# Editing an antibody Fv against a bAvd-like domain-containing protein

The target is a bAvd-like domain-containing protein from Eubacteriales: MQQEKFKVIGYIRNLINNVDKNLENFPKKDIEIKNRIRNSSYDLLELAYEANTTEDDGIKISIINKCIAKAKIIDFLVNLSYEKQIINNKRYIKFGESIDEIIKYLVGWKKSIKNQ

The starting design, with each chain numbered sequentially: VH: QVQLVQSGAEVKKPGSSVKVSCKASGGIFSFFTISWVRQAPGQGLEWMGWIKASDGTTNYAQKFQGRVIITADESSNTAYMELNSLKSEDTAVYYCAKLIAIRKTADGSTISVALGIWGQGTMVTVSS VL: DIVLTQTPLSLPVSLGDQASISCRSSQSLVDDDNFILRHWYLQKPGQSPKLLIYKVSNRASGVPDRFSGSGSGTDFTLKISRVEAEDLGVYFCSQLYDSGISTFGAGTKLELK

Predicted complex (target, then binder):
Amino acid sequence: MQQEKFKVIGYIRNLINNVDKNLENFPKKDIEIKNRIRNSSYDLLELAYEANTTEDDGIKISIINKCIAKAKIIDFLVNLSYEKQIINNKRYIKFGESIDEIIKYLVGWKKSIKNQ
Amino acid sequence: QVQLVQSGAEVKKPGSSVKVSCKASGGIFSFFTISWVRQAPGQGLEWMGWIKASDGTTNYAQKFQGRVIITADESSNTAYMELNSLKSEDTAVYYCAKLIAIRKTADGSTISVALGIWGQGTMVTVSS
Amino acid sequence: DIVLTQTPLSLPVSLGDQASISCRSSQSLVDDDNFILRHWYLQKPGQSPKLLIYKVSNRASGVPDRFSGSGSGTDFTLKISRVEAEDLGVYFCSQLYDSGISTFGAGTKLELK
Repeated sequence: MQQEKFKVIGYIRNLINNVDKNLENFPKKDIEIKNRIRNSSYDLLELAYEANTTEDDGIKISIINKCIAKAKIIDFLVNLSYEKQIINNKRYIKFGESIDEIIKYLVGWKKSIKNQ
Repeated sequence: QVQLVQSGAEVKKPGSSVKVSCKASGGIFSFFTISWVRQAPGQGLEWMGWIKASDGTTNYAQKFQGRVIITADESSNTAYMELNSLKSEDTAVYYCAKLIAIRKTADGSTISVALGIWGQGTMVTVSS
Repeated sequence: DIVLTQTPLSLPVSLGDQASISCRSSQSLVDDDNFILRHWYLQKPGQSPKLLIYKVSNRASGVPDRFSGSGSGTDFTLKISRVEAEDLGVYFCSQLYDSGISTFGAGTKLELK
């Protein structure tokens, strides 16, 4: 019943909340990584809203591809934070699962448009 | 591509100490979490503790608290485990192991961590 | 301390047999958000332990599909559909917690009859 676009927007909003609530304090020297995760998660939501309000299917698919790219950079930054031992095992796994779910629904949204 | 190479076998007397080394190659050592796990002859695996190479933070199993000291030297890419006040029961093979992140691209359920890279083990024999 | 109980401790087999190894945690204690990872390791004779199954049911890289894992709650099981000579050794179940603490079962020796 819910369309893929509504599910993915919900998952992105949850990611933003989890970044605010659960992403631990970073060392001063690494604070830019945390800031980029947060800001990139805001950018992802903005792109998802832009895709949702765009009527041209070609442009909408292009914006969804940008969403996927943004989700991948967030994923990279989370992996980097774990490698630098800034975030613990639980945070690494939970954020990774959240991001994978977002990418899954972005791909599904793009597929639903192409099947039209 | 990360490898862990440990120091050679040792024979020790009761009451003495042993310090086993674990030299890492590949990767960025300051990003490693190194666990120490021992195995008495014919017995199972017993986790002793870990160290974060970045800042020297340790966590020790309660059984070894007060007897074990785990350290890391970034300049040599080497972790060390020192066990004090040795007893015959401490006769075992001592392993270092690196915590790894496991990431598969197909499914979020495959994201995990585990002790995935192990040194070859160091036999420590405690006898009079 | 959480104890992992493996059964059996010794499992004599003929090549081609099915094998099943069980692991039970002494506690269902799950701290903060139920974060406990359950793994299986294989230690072949004269070798270090190697990760075999991670997160209950996922095969590590290079592990053949005759190995499978399952489980829920405090109980988890490793199965081998057709034992081959290269499978002989000692199997350890393990739990890894958010704190990085690991616990291990006593081991199950898979050996020829």

All structures and binding outcomes here are computational predictions, and none has been measured.

## Round 1: VL tyrosine 97 to aspartate

Changing VL tyrosine 97 to aspartate in CDR-L3 is predicted to be tolerated. The tyrosine only grazes target Asn89, and so does the aspartate, which suggests the ring contributes little to the interface. With no gain, the starting sequence remains the working design.

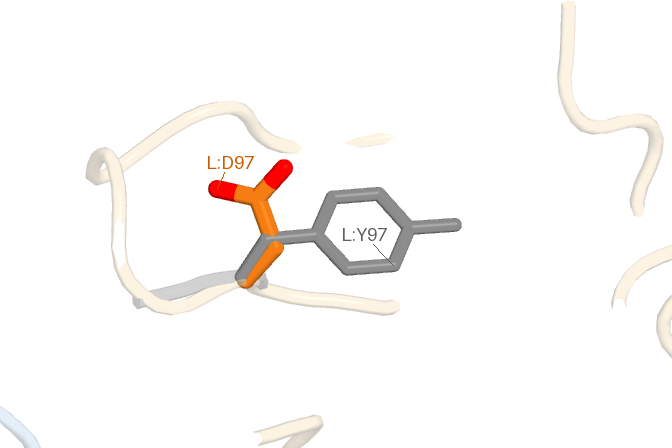
VL tyrosine 97 to aspartate, with the old side chain gray and the new one orange; target residues, blue in close-ups, are too distant to appear here. Here and below, any dashes link polar atoms that lie close in one sampled model; the discussion ignores those that don't recur across predictions.

## Round 2: VH serine 54 to alanine

Editing VH serine 54 to alanine in CDR-H2 leaves predicted affinity about the same. The serine hydroxyl hydrogen-bonds to target Gln85, whereas alanine merely brushes that residue. This bond appears dispensable, but removing it brings no benefit, so Ser54 stays.

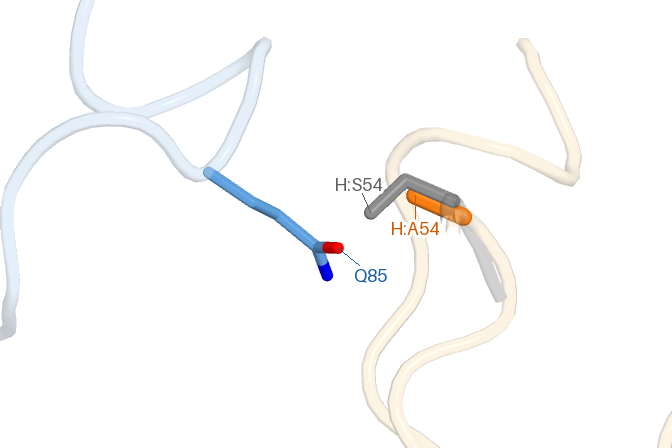
VH serine 54 to alanine, beside target Gln85.

## Round 3: VL glycine 100 to asparagine

Predicted affinity increases on changing VL glycine 100 to asparagine in CDR-L3. Glycine, with no side chain, hardly reaches target Asn89. Asparagine brings an amide that can both donate and accept hydrogen bonds, and it bonds to Asn89. That new link probably explains the gain, and VL Asn100 joins the working design.

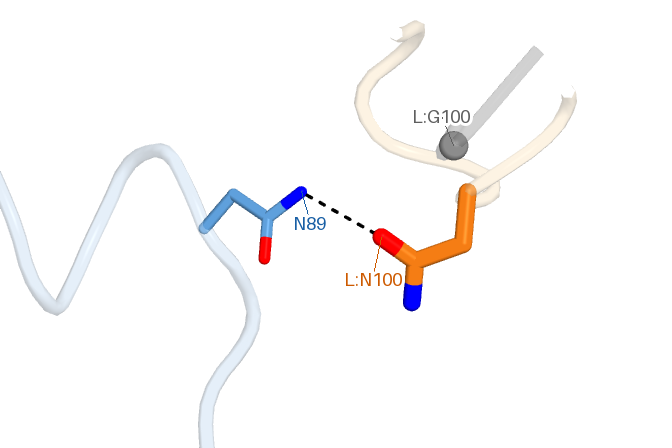
VL glycine 100 to asparagine, beside target Asn89.

## Round 4: VL leucine 37 to threonine and aspartate 98 to tyrosine

Together, VL leucine 37 to threonine and VL aspartate 98 to tyrosine are predicted to be severely damaging. In CDR-L1, Leu37 rests against target Ile93, a hydrophobic contact that the shorter threonine all but loses. In CDR-L3, Asp98 sits against target Asn88 and hydrogen-bonds to it and to the backbone of Asn89 and Lys90. Tyrosine only skims these residues.

A compact carboxylate is well suited to accepting bonds from backbone amides, a job a bulky ring cannot easily take over. Either loss could drive the decline, and neither edit is kept.

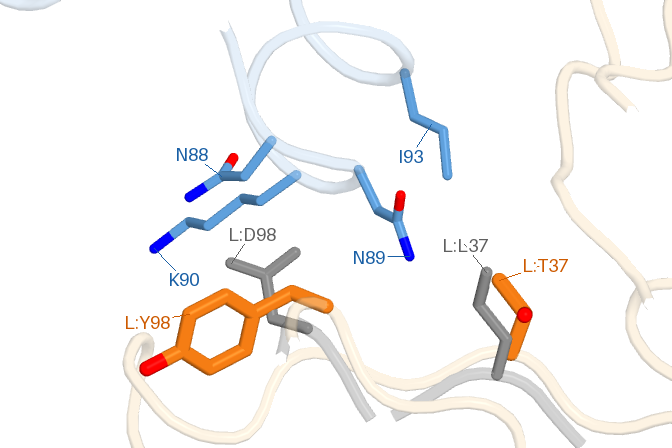
VL leucine 37 to threonine and aspartate 98 to tyrosine, with target Asn88, Asn89, Lys90 and Ile93.

## Round 5: VH phenylalanine 31 to tyrosine and leucine 99 to isoleucine

Pairing VH phenylalanine 31 to tyrosine with VH leucine 99 to isoleucine is predicted to be advantageous. In CDR-H1, Phe31 lies against target Glu83 and Lys84 while its backbone hydrogen-bonds to Gln85. Tyrosine preserves all of this and adds a hydrogen bond to Lys84. In CDR-H3, Leu99 has only glancing contact with target Tyr82 and Asn89, and isoleucine just brushes Tyr82.

The tyrosine hydroxyl offers a plausible explanation, though neither edit is tested alone. Both enter the working design.

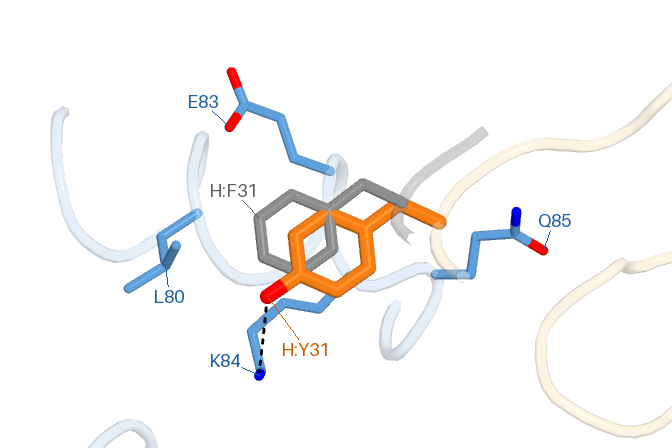
VH phenylalanine 31 to tyrosine, with target Leu80, Glu83, Lys84 and Gln85.

## Round 6: VH isoleucine 111 to leucine and VL phenylalanine 35 to asparagine

With VH isoleucine 111 to leucine and VL phenylalanine 35 to asparagine, predicted affinity decreases. Ile111 in CDR-H3 fits against Tyr92, Ile93 and Gly96 on a target helix. Leucine, branched differently, trades Ile93 for Glu97. Phe35 in CDR-L1 covers target Lys90 and Ile93, but asparagine retains only Lys90.

Both edits withdraw from Ile93, so poorer burial of this hydrophobic residue is a likely cause. The pair is discarded.

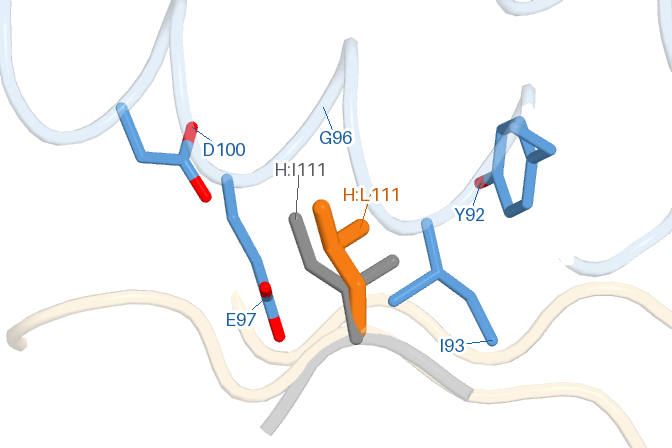
VH isoleucine 111 to leucine, with target Tyr92, Ile93, Gly96, Glu97 and Asp100.

## Round 7: VL leucine 37 to phenylalanine and leucine 96 to glutamate

Combining VL leucine 37 to phenylalanine with VL leucine 96 to glutamate sharply decreases predicted affinity. Phenylalanine still meets target Ile93, and position 96 in CDR-L3 has no stable target contact before or after. The changes appear elsewhere: VH Val113 loses its packing against target Tyr82 and Tyr92, while VL Asp98 gives up its hydrogen bond to target Asn88 and gains one from its own backbone to Asn89.

The larger ring or the new charge may disturb how the loops fit together. Both leucines stay.

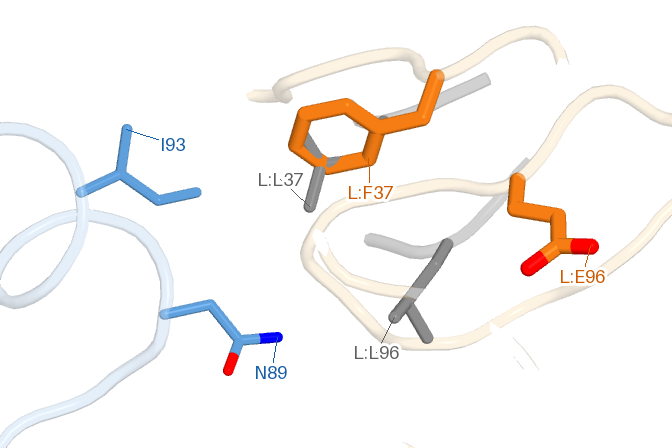
VL leucine 37 to phenylalanine and leucine 96 to glutamate, with target Asn89 and Ile93.

## Round 8: VH valine 113 to phenylalanine

Changing VH valine 113 to phenylalanine in CDR-H3 is predicted to be damaging. Valine nestles among target Tyr82, Asn89 and Tyr92. Phenylalanine keeps those neighbors and reaches Ile93 too, while VH Arg103 and Ser109 pick up contacts with target Gly96 and Glu97, respectively. However, VH Ala101 comes away from both target tyrosines, and the VH Phe32 backbone loses its bond to target Gln85.

The ring seems to win its extra reach at the expense of the surrounding fit. The working design keeps valine.

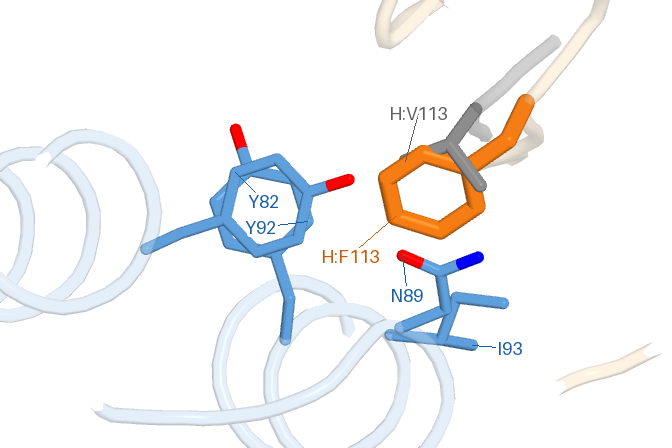
VH valine 113 to phenylalanine, among target Tyr82, Asn89, Tyr92 and Ile93.

## Round 9: VL valine 30 to aspartate

Predicted affinity holds steady after editing VL valine 30 to aspartate. Neither side chain at this CDR-L1 position consistently touches the target, so the added charge has no evident partner there. The edit is not carried forward.

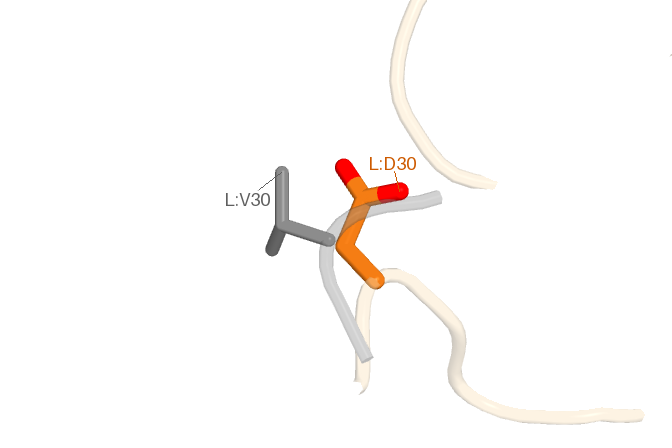
VL valine 30 to aspartate, with no target residue near enough to draw.

## Round 10: VH isoleucine 28 to threonine

In CDR-H1, VH isoleucine 28 to threonine is predicted to be tolerated. Neither residue makes lasting contact with the target. Elsewhere, VL Asp98 gains packing against target Lys90, without a clear benefit. The working design is unchanged.

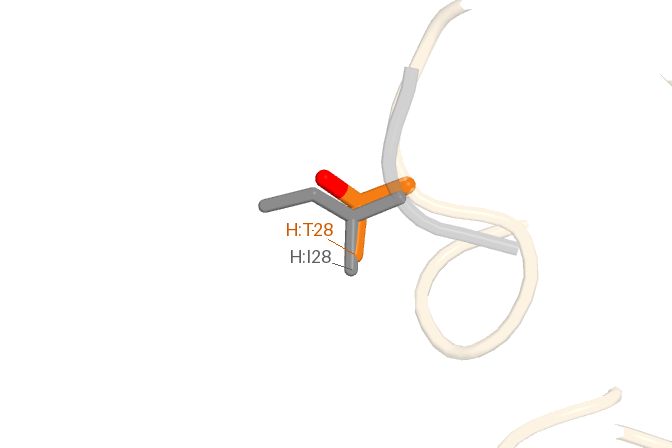
VH isoleucine 28 to threonine, with no target residue close enough to show.

## Round 11: VL phenylalanine 35 to glutamate

Editing VL phenylalanine 35 to glutamate decreases predicted affinity. Like asparagine in round 6, glutamate stays against target Lys90 but loses Ile93. An acid beside a lysine might look attractive, yet no salt bridge appears in the model.

Because this edit comes alone, it is firmer evidence that the ring matters, probably by covering Ile93. Phe35 is retained.

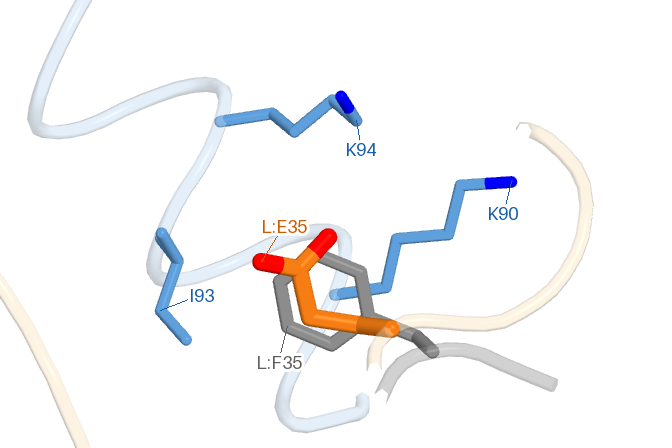
VL phenylalanine 35 to glutamate, with target Lys90, Ile93 and Lys94.

## Round 12: VH threonine 33 to leucine and lysine 52 to glutamate

The combination of VH threonine 33 to leucine and VH lysine 52 to glutamate is predicted to be roughly neutral. Thr33 in CDR-H1 hydrogen-bonds to target Gln85, and Lys52 in CDR-H2 leans against it. Their replacements scarcely reach it, and the backbone bonds from VH Tyr31 and Phe32 to Gln85 also disappear. Meanwhile, VL Phe35 gains contact with target Lys94.

The contacts do not readily explain why these losses cost so little; perhaps water satisfies Gln85 nearly as well. Neither edit is adopted.

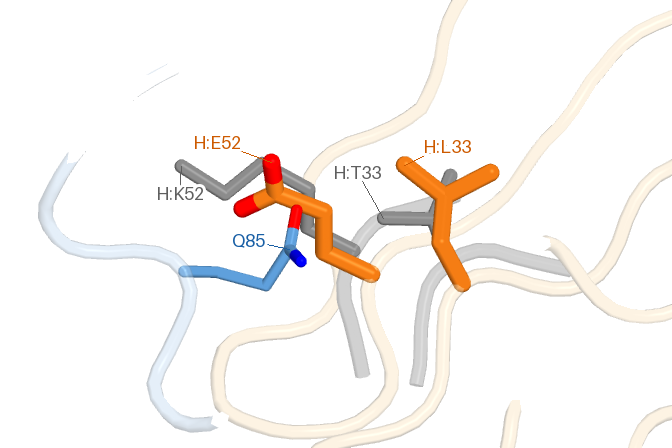
VH threonine 33 to leucine and lysine 52 to glutamate, around target Gln85.

## Round 13: VH valine 113 to arginine and VL aspartate 98 to glycine

Changing VH valine 113 to arginine alongside VL aspartate 98 to glycine is predicted to be highly damaging. The edited antibody cannot be placed reliably on the target, so only the old contacts can guide an explanation. Arginine puts a long, charged side chain where valine fits against target Tyr82, Asn89 and Tyr92. Glycine removes the carboxylate that holds the target's Asn88 to Lys90 stretch. Either could be costly, and both edits are dropped.

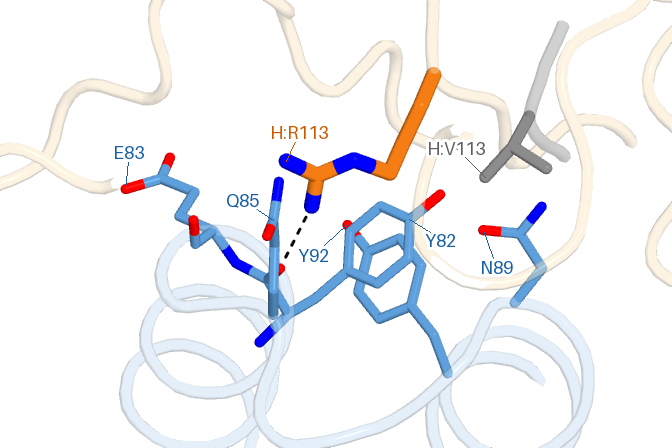
VH valine 113 to arginine, with target Tyr82, Glu83, Gln85, Asn89 and Tyr92.

## Round 14: VL leucine 37 to proline and tyrosine 97 to arginine

Predicted affinity decreases steeply with VL leucine 37 to proline and VL tyrosine 97 to arginine. Proline maintains contact with target Ile93, and Arg97 forms a backbone hydrogen bond to target Asn89, which tyrosine only grazes. VH Ile111, however, loses its hold on Ile93.

These changes seem too modest for so large a decline. Proline restricts the backbone and may distort CDR-L1, but the arginine could also contribute. The working design takes neither.

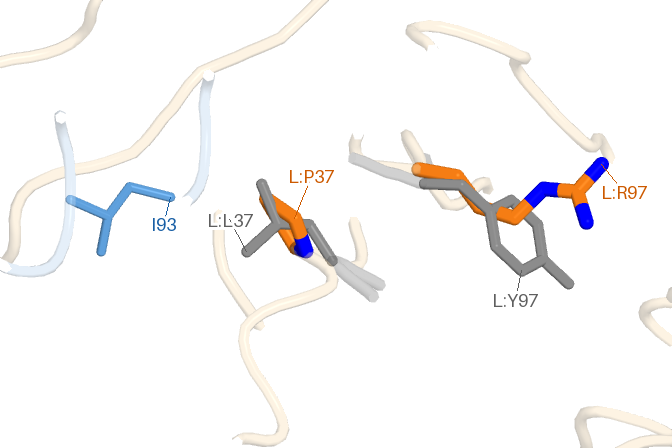
VL leucine 37 to proline and tyrosine 97 to arginine, with target Ile93.

## Round 15: VH arginine 103 to valine and VL lysine 55 to threonine

Made together, VH arginine 103 to valine and VL lysine 55 to threonine are predicted to be damaging. Arg103 in CDR-H3 forms salt bridges with target Asp75 and Asp100, and Lys55 in CDR-L2 pairs with target Glu97. Valine only brushes target Tyr92, threonine finds no regular partner, and the VH Phe32 backbone bond to target Gln85 is lost too.

New backbone bonds link VH Ile102 to target Tyr92 and VL Tyr97 to target Asn89, and VH Lys104 settles against target Asp100. These apparently cannot replace the charge pairing, so both edits are left behind.

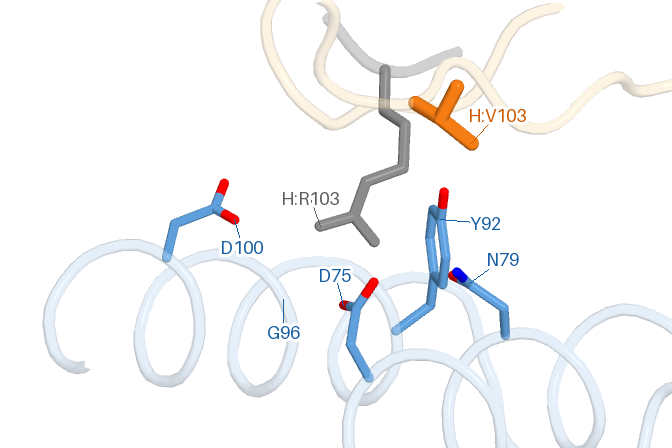
VH arginine 103 to valine, with target Asp75, Asn79, Tyr92, Gly96 and Asp100.

## The final design: VH Tyr31, VH Ile99 and VL Asn100

The best design overall is the working design reached in round 5: VH: QVQLVQSGAEVKKPGSSVKVSCKASGGIFSYFTISWVRQAPGQGLEWMGWIKASDGTTNYAQKFQGRVIITADESSNTAYMELNSLKSEDTAVYYCAKIIAIRKTADGSTISVALGIWGQGTMVTVSS VL: DIVLTQTPLSLPVSLGDQASISCRSSQSLVDDDNFILRHWYLQKPGQSPKLLIYKVSNRASGVPDRFSGSGSGTDFTLKISRVEAEDLGVYFCSQLYDSNISTFGAGTKLELK

It carries VL glycine 100 to asparagine, VH phenylalanine 31 to tyrosine and VH leucine 99 to isoleucine. Its predicted binding is much better than that of the starting design, with moderate confidence in the modelled interface.

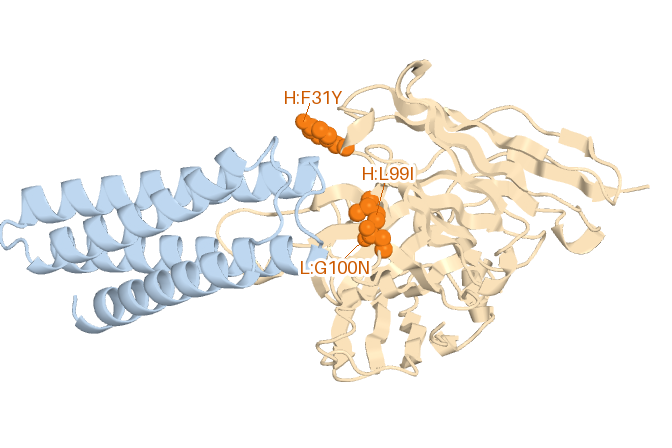
The whole final complex, with the target pale blue, the binder pale orange and the side chains that differ from the start as orange spheres.

## What this target wants from a binder

The predictions favor well-fitted hydrophobic side chains over target Tyr82, Tyr92 and Ile93. Small residues at VH Ala101 and Val113 meet the tyrosines, while VH Ile111, VL Leu37 and the ring of VL Phe35 cover Ile93.

Around that patch, they favor matched polar groups. VL Asp98 bonds to the target's Asn88 to Lys90 stretch, and VL Asn100, the only gain traced to a single edit, offers an amide to target Asn89. Positive charges at VH 103 and VL 55, tested only together, complement target Asp75, Asp100 and Glu97. VH Tyr31, favored in combination with Ile99, supplies a ring and a hydroxyl beside target Lys84. Contacts with target Gln85 appear more negotiable.

The predictions argue against extra bulk at VH 113, a polar replacement for VL Phe35, and removing both positive charges. Every paired edit involving VL Leu37 or Asp98 fares far worse, so those residues are best preserved, even though their individual contributions remain unresolved.